Substitutions in a helical minibinder against a Chloroflexota EVE domain-containing protein

The target was an EVE domain-containing protein from Chloroflexota, possibly one domain of a longer chain.

Target sequence: MNNLKNFWLVSQNSNEYEKYKSTNFLVCGWPQRFRKRVQRMEVGDNIILYNYILRKFIGTITIMSNYYIKNEPYIELNDSELNPYNYYIKTKPDVVLTDKDAIPADDIAPRLEYLKKWSPERWPLAFFDSLHLLPQQDYRLLESIINSKS

Starting binder sequence: NEKEAKETLREFEKIKEDATEFAEEIENSDENSEDVKDLLKTLINALESLIDKFDNLIKISKSPKQKKIFKQKKQELEELLKAVKEAYKKQ

The predicted pose of the binder on its target:
């Protein structure tokens, strides 16, 4: 009965996207400061994947595990123990659009509840951080648009 | 050194978090004031200072892997700075 579901936006630059793609979109990680948000993620939650450099929506992803902590470095500096990512989840790609078909965000941003108080010139700032909780209606709108391109 | 790099990378994550929270605070305010312009200017100054720190790390790093990481972080900050500067000019 209590089947609460969360909807997320995962915001990446192109380098982060290529690393995620190299896992076949199966493993995603975040640094320590996202602990509380990542701990809230549950199996079956949905993700909109977004590139904040290109300002394009890339696809839909399903969360397949609760979070876990991994000691192995995701990115290393000079063979040190510098690992910027502490918390990981397993995921499954549902739809991942090609670069050509990825959805430009500029025309869609005014339709998003998440951005309703943001001005046209400042809304891109809302998605510069890596992880956001989305209203369900925003997820459903973006899912519909992404599915129409697949 | 490695300690300086770790501290600068922590500042990078902090400034991304702060910029988001700060931008949200501005957008939740109905008041258009010099306070908004001052906050944007403060963020611009902080971003420029952090970019300079990454420039120094790039210059002194002996590791091609480290240089690549620092250049990527600098590029991310430059994109954020560009967006904040455009908001500042339109204020």
């Amino acid at each position: 009965m209590n089947n609460l579901k969360n909807f997320w936006l995962v915001s990446q630059n192109s380098n982060e996207y290529e690393k995620y793609k190299s896992t076949n979109f199966l493993v995603c990680g975040w640094p320590q400061r996202f602990r509380k948000r990542v701990q809230r993620m549950e199996v079956g939650d949905n993700i909109i994947l977004y590139n904040y450099i290109l300002r394009k929506f890339i696809g839909t992803i399903t969360i397949m595990s609760n979070y876990y902590i991994k000691n192995e470095p995701y990115i290393e500096l000079n063979d040190s123990e510098l690992n910027p990512y502490n918390y990981y989840i397993k995921t499954k790609p549902d739809v991942v659009l090609t670069d050509k078909d990825a959805i430009p965000a500029d025309d869609i941003a005014p339709r998003l509840e998440y951005l309703k108080k943001w001005s046209p010139e400042r809304w891109p700032l809302a998605f510069f951080d890596s992880l956001h909780l989305l209203p369900q209606q925003d997820y459903r709108l973006l899912e519909s648009i992404i599915n129409s391109k697949s | 050194n490695e300690k300086e790099a770790k501290e600068t990378l922590r500042e990078f994550e902090k400034i991304k978090e702060d910029a988001t929270e700060f931008a949200e605070e501005i957008e939740n305010s109905d008041e258009n004031s010099e306070d908004v312009k001052d906050l944007l200017k403060t963020l611009i100054n902080a971003l420029e200072s952090l970019i300079d720190k990454f420039d120094n790390l790039i210059k002194i790093s002996k590791s091609p892997k480290q240089k690549k990481i620092f250049k990527q972080k600098k590029q991310e900050l430059e994109e954020l700075l560009k967006a904040v500067k455009e908001a500042y000019k339109k204020q």

The target site combined a polar patch (N13, N15, E16, R33) with aromatic and aliphatic side chains (Y52, I53, W118, L125, F128) and the nearby R122. The 91-residue binder initially approached it with helices 1 and 3. All structures, and all judgments of whether a change strengthened, weakened or maintained binding, came from computation rather than measurement. Each mutant was compared with the parent sequence, the best design up to that point. Below, residues belong to the binder unless assigned to the target.

(1) Q66R/Q72M/L80M/A87I, all in helix 3, was strongly favored by the calculation and became the parent sequence. Q66 had only grazed the target, whereas R66 formed a salt bridge with target D79 and lay against target L82. M72 and M80 kept their predecessors' contacts with target N15 and F128, respectively. The larger I87 retained target R122 and also reached target L125. Elsewhere, K16 paired with target E16, T20 hydrogen-bonded to the backbone of target D129, and V84 met target F128. Fuller hydrophobic coverage and new polar pairs plausibly both contributed.

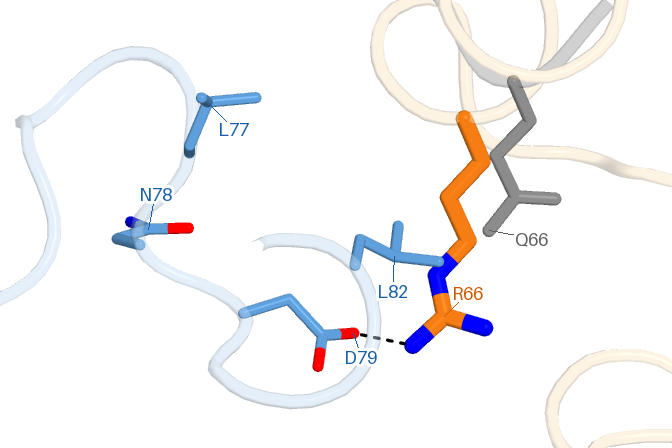
Q66R near target L77, N78, D79 and L82, with the old side chain gray, the new one orange and target residues blue. The close-ups each come from a single predicted structure, whose polar contacts are dashed; some don't hold up in repeat predictions, and the text doesn't count them.

(2) K6R/K16V/E76A/V84T was far inferior by the score, and no reliable complex was predicted. Valine could not reproduce the salt bridge from K16 to target E16, nor alanine the hydrogen bond from E76 to target N13. Threonine introduced a hydroxyl where V84 had met target F128. These changes seemed likelier causes than replacement of the peripheral K6.

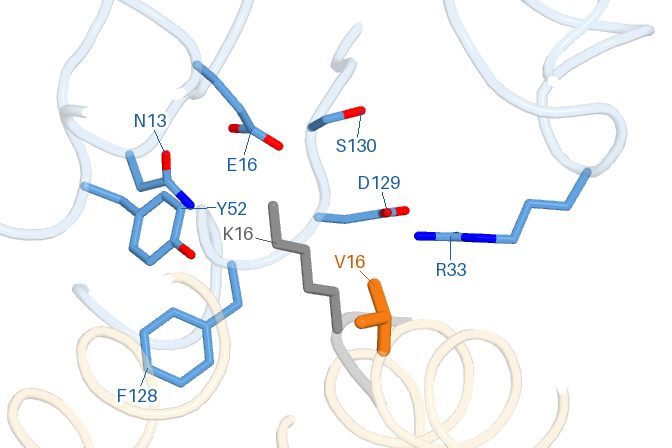
K16V with target E16, R33 and D129 among the surrounding residues.

(3) K6R/E13R/E24Q, in helix 1, was expected to enhance affinity and was carried forward. None of the new side chains held a persistent target contact, although E13 had formed a salt bridge with target R33 and E24 had rested on target W118. Instead the binder shifted, bringing I26 and L40 onto target L125 and T20 against target D129. The benefit may have come from this repositioning.

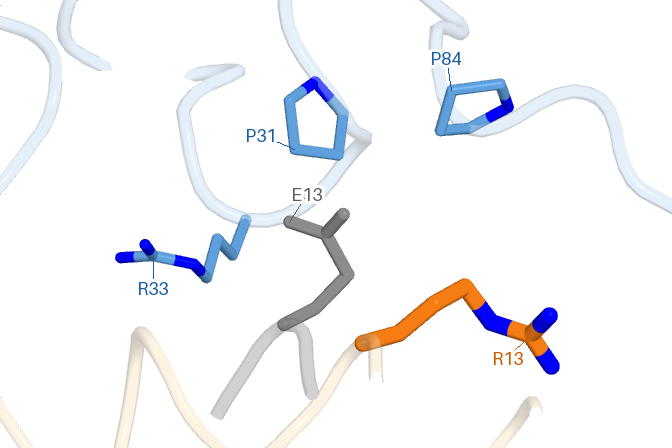
E13R near target P31, R33 and P84.

(4) The calculation strongly disfavored A19W/E27I/K65L/E79L. W19 gained contacts with target L125 and F128, and I27 lay against target K117 and W118. However, L65 lost the contact with target D79, and L79, although still on target I53, could not hydrogen-bond to target S14 as E79 had. A23 also left target L125. The added hydrophobic bulk apparently did not compensate for the disturbed contacts.

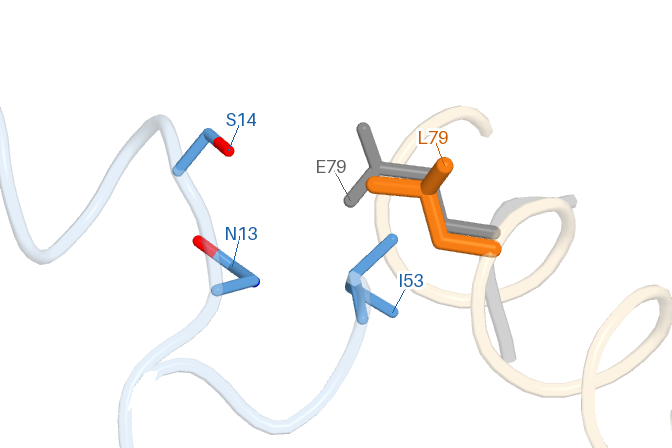
E79L beside target N13, S14 and I53.

(5) A large reduction in affinity was expected for E2K/N32V/E79H/A83V, which gave no dependable binding geometry. In the parent sequence, E2 had no lasting contact, while N32 and A83 only brushed target R122 and F128, respectively. E79 alone was well engaged, with target S14 and I53, making its replacement a possible cause. Crowding by V83 was another.

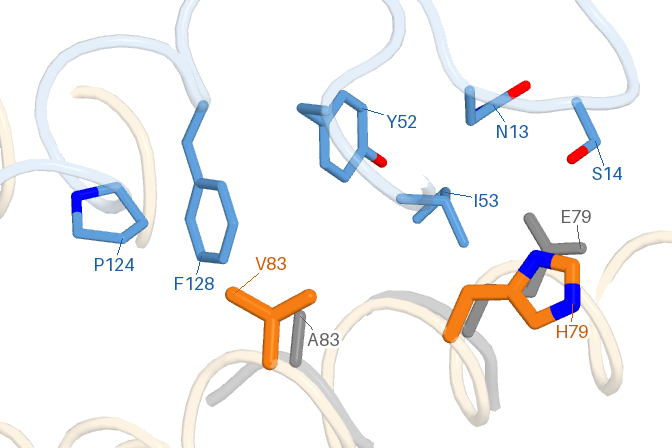
E79H and A83V with target S14, Y52, I53 and F128.

(6) V36I/M72Q/E79A/A83V was also much inferior by the score. I36 stayed on target R122, and V83 gained contacts with target I53 and F128. Q72, however, lost the backbone hydrogen bond that M72 had made with target N15, and A79 lost the bond to target S14. The unchanged E76 also gave up its hydrogen bonds to target N13 and N15, suggesting that helix 3 had loosened from the polar patch.

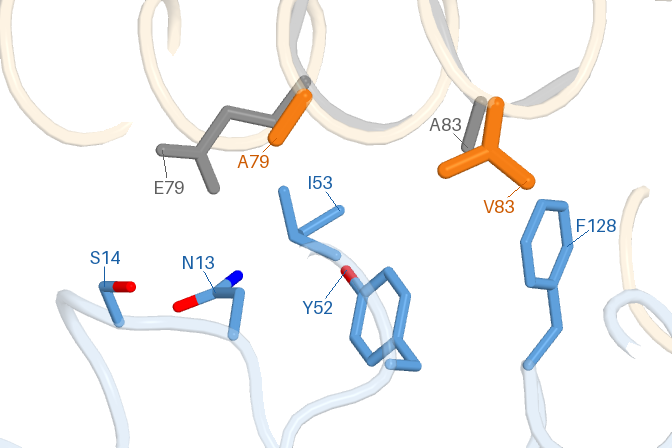
E79A and A83V near target N13, S14, I53 and F128.

(7) R6K/R13E/T20I was expected to leave affinity essentially unchanged, and the parent sequence was retained. The restored K6 and E13 made little or no contact. I20 still lay against target D129 but lacked the hydroxyl for hydrogen bonding, and the salt bridge from K16 to target E16 disappeared. Neither polar interaction appeared essential in this setting, nor did the two arginines.

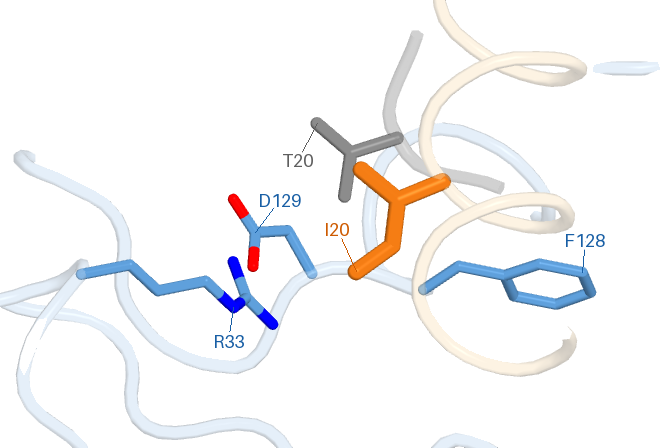
T20I with target R33, F128 and D129.

(8) A23I/E31Q/V36D was heavily disfavored by the calculation, with no credible pose. A23 had sat against target L125, where a branched side chain might not fit. E31Q removed the charge that paired with target R122, and V36D placed a carboxylate at a previously nonpolar contact with that arginine. The three effects could not be separated.

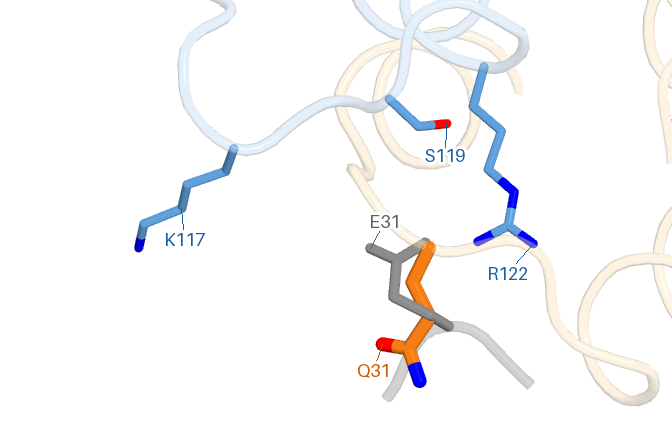
E31Q near target K117, S119 and R122, with the mutant superimposed on the pose of the parent sequence.

(9) By the score, T20I/V84A/I87V was inferior. I20 again lost the hydrogen bond to target D129. A84 scarcely reached target F128, which valine had covered, while V87 touched target R122 and P124 as well as L125. Because T20I had been tolerated in mutant 7, the smaller side chains in helix 3 were the likelier cause, particularly the loss of packing at position 84.

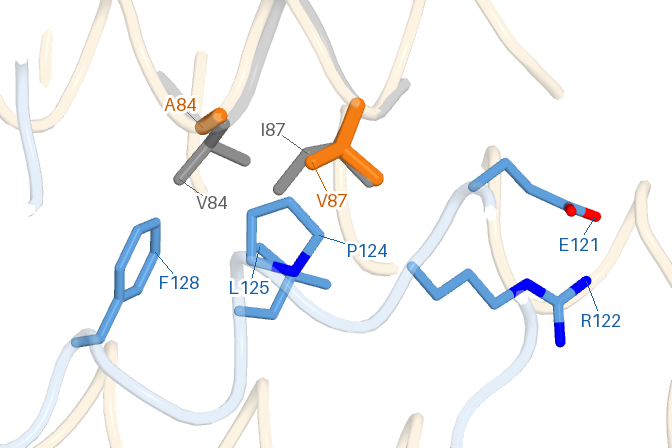
I87V and V84A facing target R122, P124, L125 and F128.

(10) A23L/S33D/M72S/K73V was expected to reduce affinity sharply, and its placement on the target was uncertain. S33 and K73 had contributed little direct contact, while M72 had made a backbone hydrogen bond with target N15. As in mutant 8, a larger residue replaced A23 opposite target L125, consistent with limited space there, although neither mutant isolated that substitution.

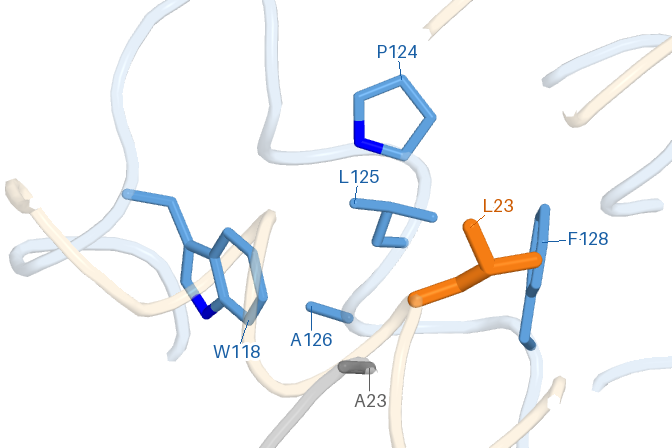
A23L near target W118, L125 and F128, with the mutant overlaid on the pose of the parent sequence.

(11) E31D/K65N/I69H/A83Y was strongly disfavored by the calculation. Y83 reached target Y52, R55, P124 and F128 and hydrogen-bonded to the backbone of target P124, but M80 lost its contact with target Y52. The shorter D31 no longer paired with target R122, and N65 and H69 both lost their predecessors' contact with target D79. One well-connected aromatic residue did not offset the accompanying changes.

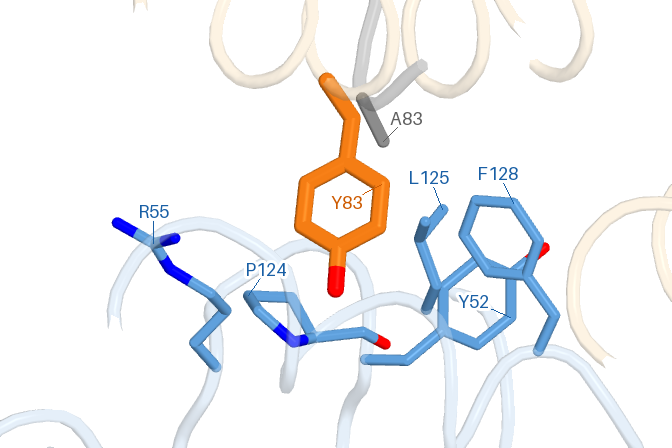
A83Y among target Y52, R55, P124, L125 and F128.

(12) E17T/E27K/S29E was comparable to the parent sequence by the score and was not adopted. T17 largely withdrew from target R33, and E29, like serine, only skimmed target R122. K27 rested on target W118 as glutamate had. Tolerance of this charge reversal suggested that the contact relied on the aliphatic portion of the side chain.

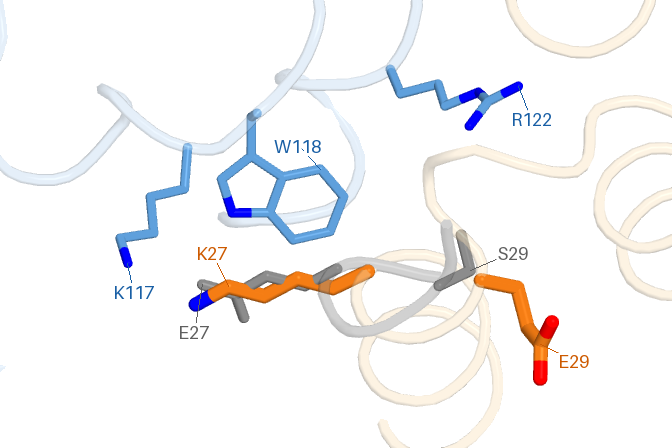
E27K and S29E near target K117, W118 and R122.

(13) For E31D/R66K/K73I/E79L, the calculation indicated a large loss of affinity. Neither R66, by now disengaged, nor K66 held a stable contact, and I73 gained one with target L77. D31 again failed to form the salt bridge to target R122, and L79 kept target I53 but lost target S14. E76 also separated from target N15, so weakening at two separate parts of the site may have been responsible.

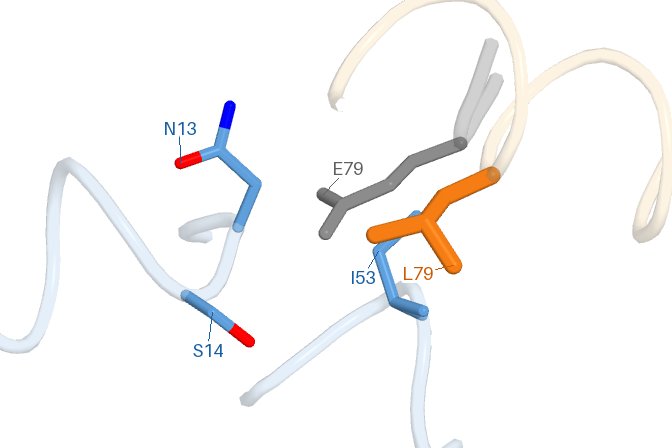
E79L with target N13, S14 and I53.

(14) R66H/A83I/I87D was far inferior by the score and yielded no trustworthy pose. Position 66 had offered little contact to lose. I87D put a charge where isoleucine had covered target L125, which would probably be costly to bury, and A83I again added bulk beside target F128.

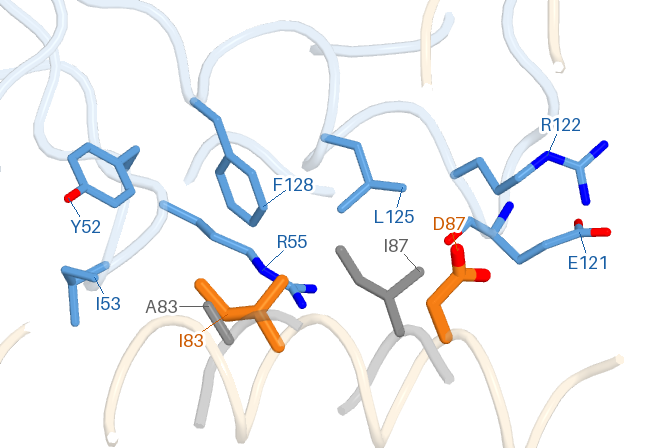
I87D and A83I near target I53, R122, L125 and F128.

(15) I26V/E31I/V36S/L40F was favored by the calculation and became the parent sequence. V26 kept target L125 and added packing and a backbone hydrogen bond with target R122. I31 lay along that arginine in place of the salt bridge, while S36 exchanged a nonpolar contact with it for a hydrogen bond, and S29 bonded to it through the backbone. F40 made less contact with target L125 than leucine had, but F22 moved onto it. Closer enclosure of the arginine plausibly explained the gain, which came despite E79 losing its bond to target S14.

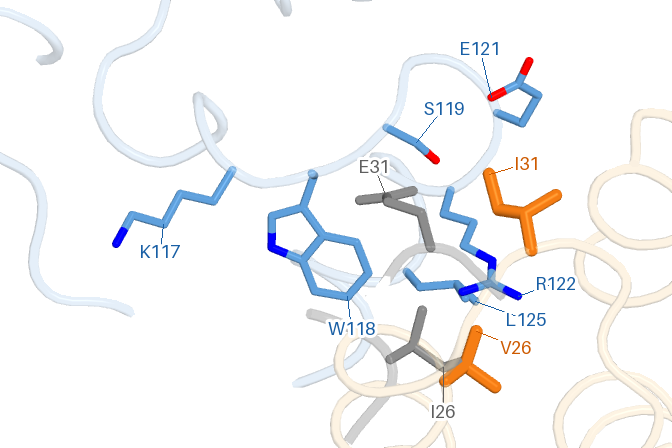
I26V and E31I around target W118, R122 and L125.

(16) Affinity was expected to fall steeply with T20I/E27D/I31L/K73H, for which no convincing complex emerged. T20 had lain against target D129, and K73 had hardly met the target. Aspartate offered less aliphatic surface for target W118 than E27, and leucine altered the branching of the side chain on target R122. Either might have mattered, but the contacts did not establish a cause.

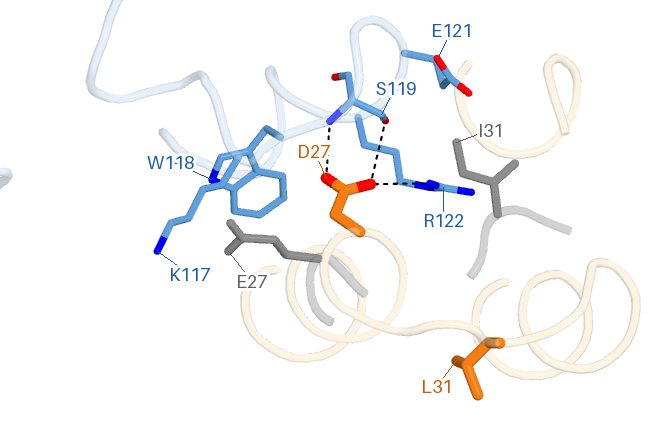
E27D and I31L near target K117, W118 and R122.

(17) The calculation disfavored R13I/M72F/E79S. I13 and F72 turned marginal contacts into packing on target L82 and N15, respectively, and S79 remained on target I53. E76, however, lost its hydrogen bond to target N15, as in mutants 6 and 13, which had also replaced E79. The new nonpolar contacts may have been poor compensation.

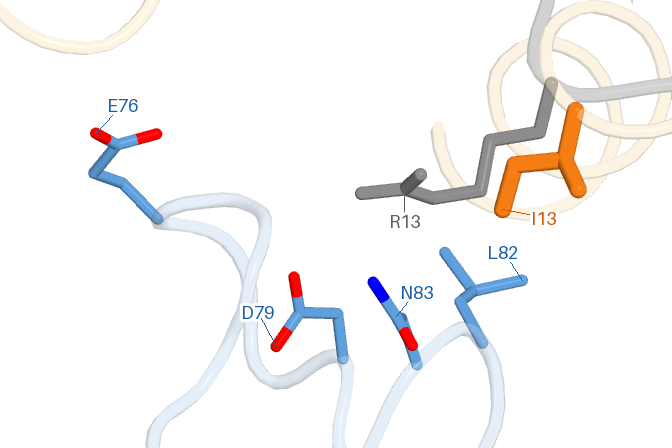
R13I near target E76, D79, L82 and N83.

(18) K16Y/E76Y/E79W/K90S was much inferior by the score. The binder adopted a different pose, in which none of the four new residues steadily contacted the target. K16 had paired with target E16, E76 had hydrogen-bonded to target N13 and N15, and E79 had lain on target I53. Three bulky aromatics probably could not preserve this arrangement, outweighing any benefit of removing K90 from beside the like-charged target R55.

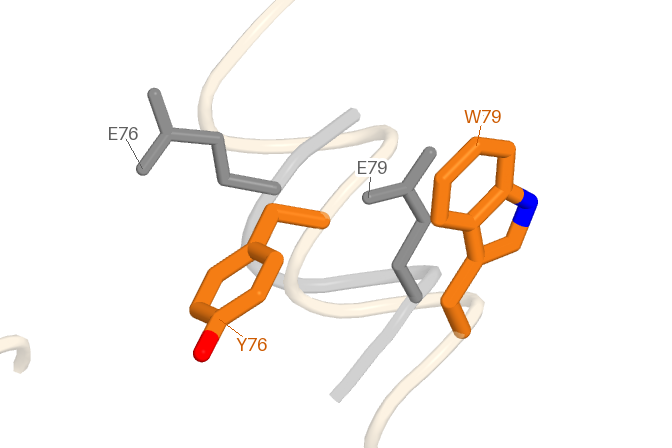
E76Y and E79W, with the previous binder overlaid on the new pose and no target residue near enough to be drawn.

Mutant 15, which incorporated the substitutions of mutants 1 and 3, was the best design overall. It was far superior to the starting binder by the score, and its interface was predicted with confidence.

Final binder sequence: NEKEARETLREFRKIKEDATEFAQEVENSDINSEDSKDLFKTLINALESLIDKFDNLIKISKSPKRKKIFKMKKQELEEMLKAVKEIYKKQ

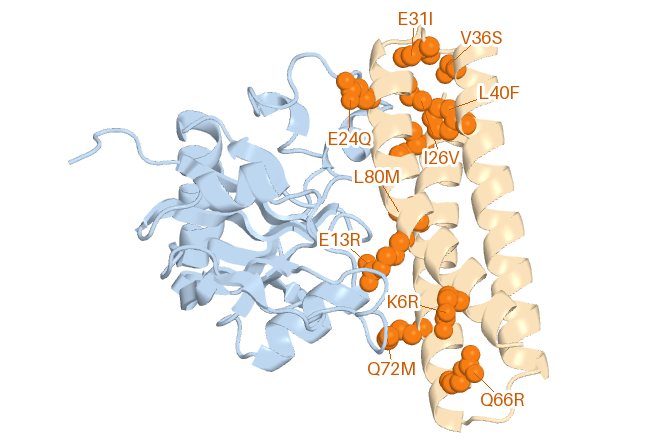
The final complex, with the target pale blue, the binder pale orange and side chains differing from the start shown as orange spheres.

Because substitutions were always made in groups, preferences at single positions remained inferences. The predictions favored nonpolar coverage of target L125 by F22, A23, V26 and I87, with V84 on target F128 and M80 on target Y52. Target R122 was best accommodated by combining packing from V26 and I31 with hydrogen bonds from S36, Q91 and the backbone at positions 26 and 29; a salt bridge from position 31 was not required. Position 27 accepted a long side chain of either charge against target W118. At the polar patch, the predictions favored E76 for hydrogen bonding to target N13 and N15, with E79 nearby on target I53, while the pairing of K16 with target E16 appeared less critical.

The calculations argued against enlarging A23 or A83, replacing E76 or E79, shrinking V84, or placing a charge at position 87, since every mutant with such a change was disfavored. Large hydrophobic residues often added contacts without improving predicted affinity. The favored binder combined closely fitting, mostly modest-sized side chains around target R122, L125 and F128 with preserved hydrogen bonds to the target's two asparagines, N13 and N15.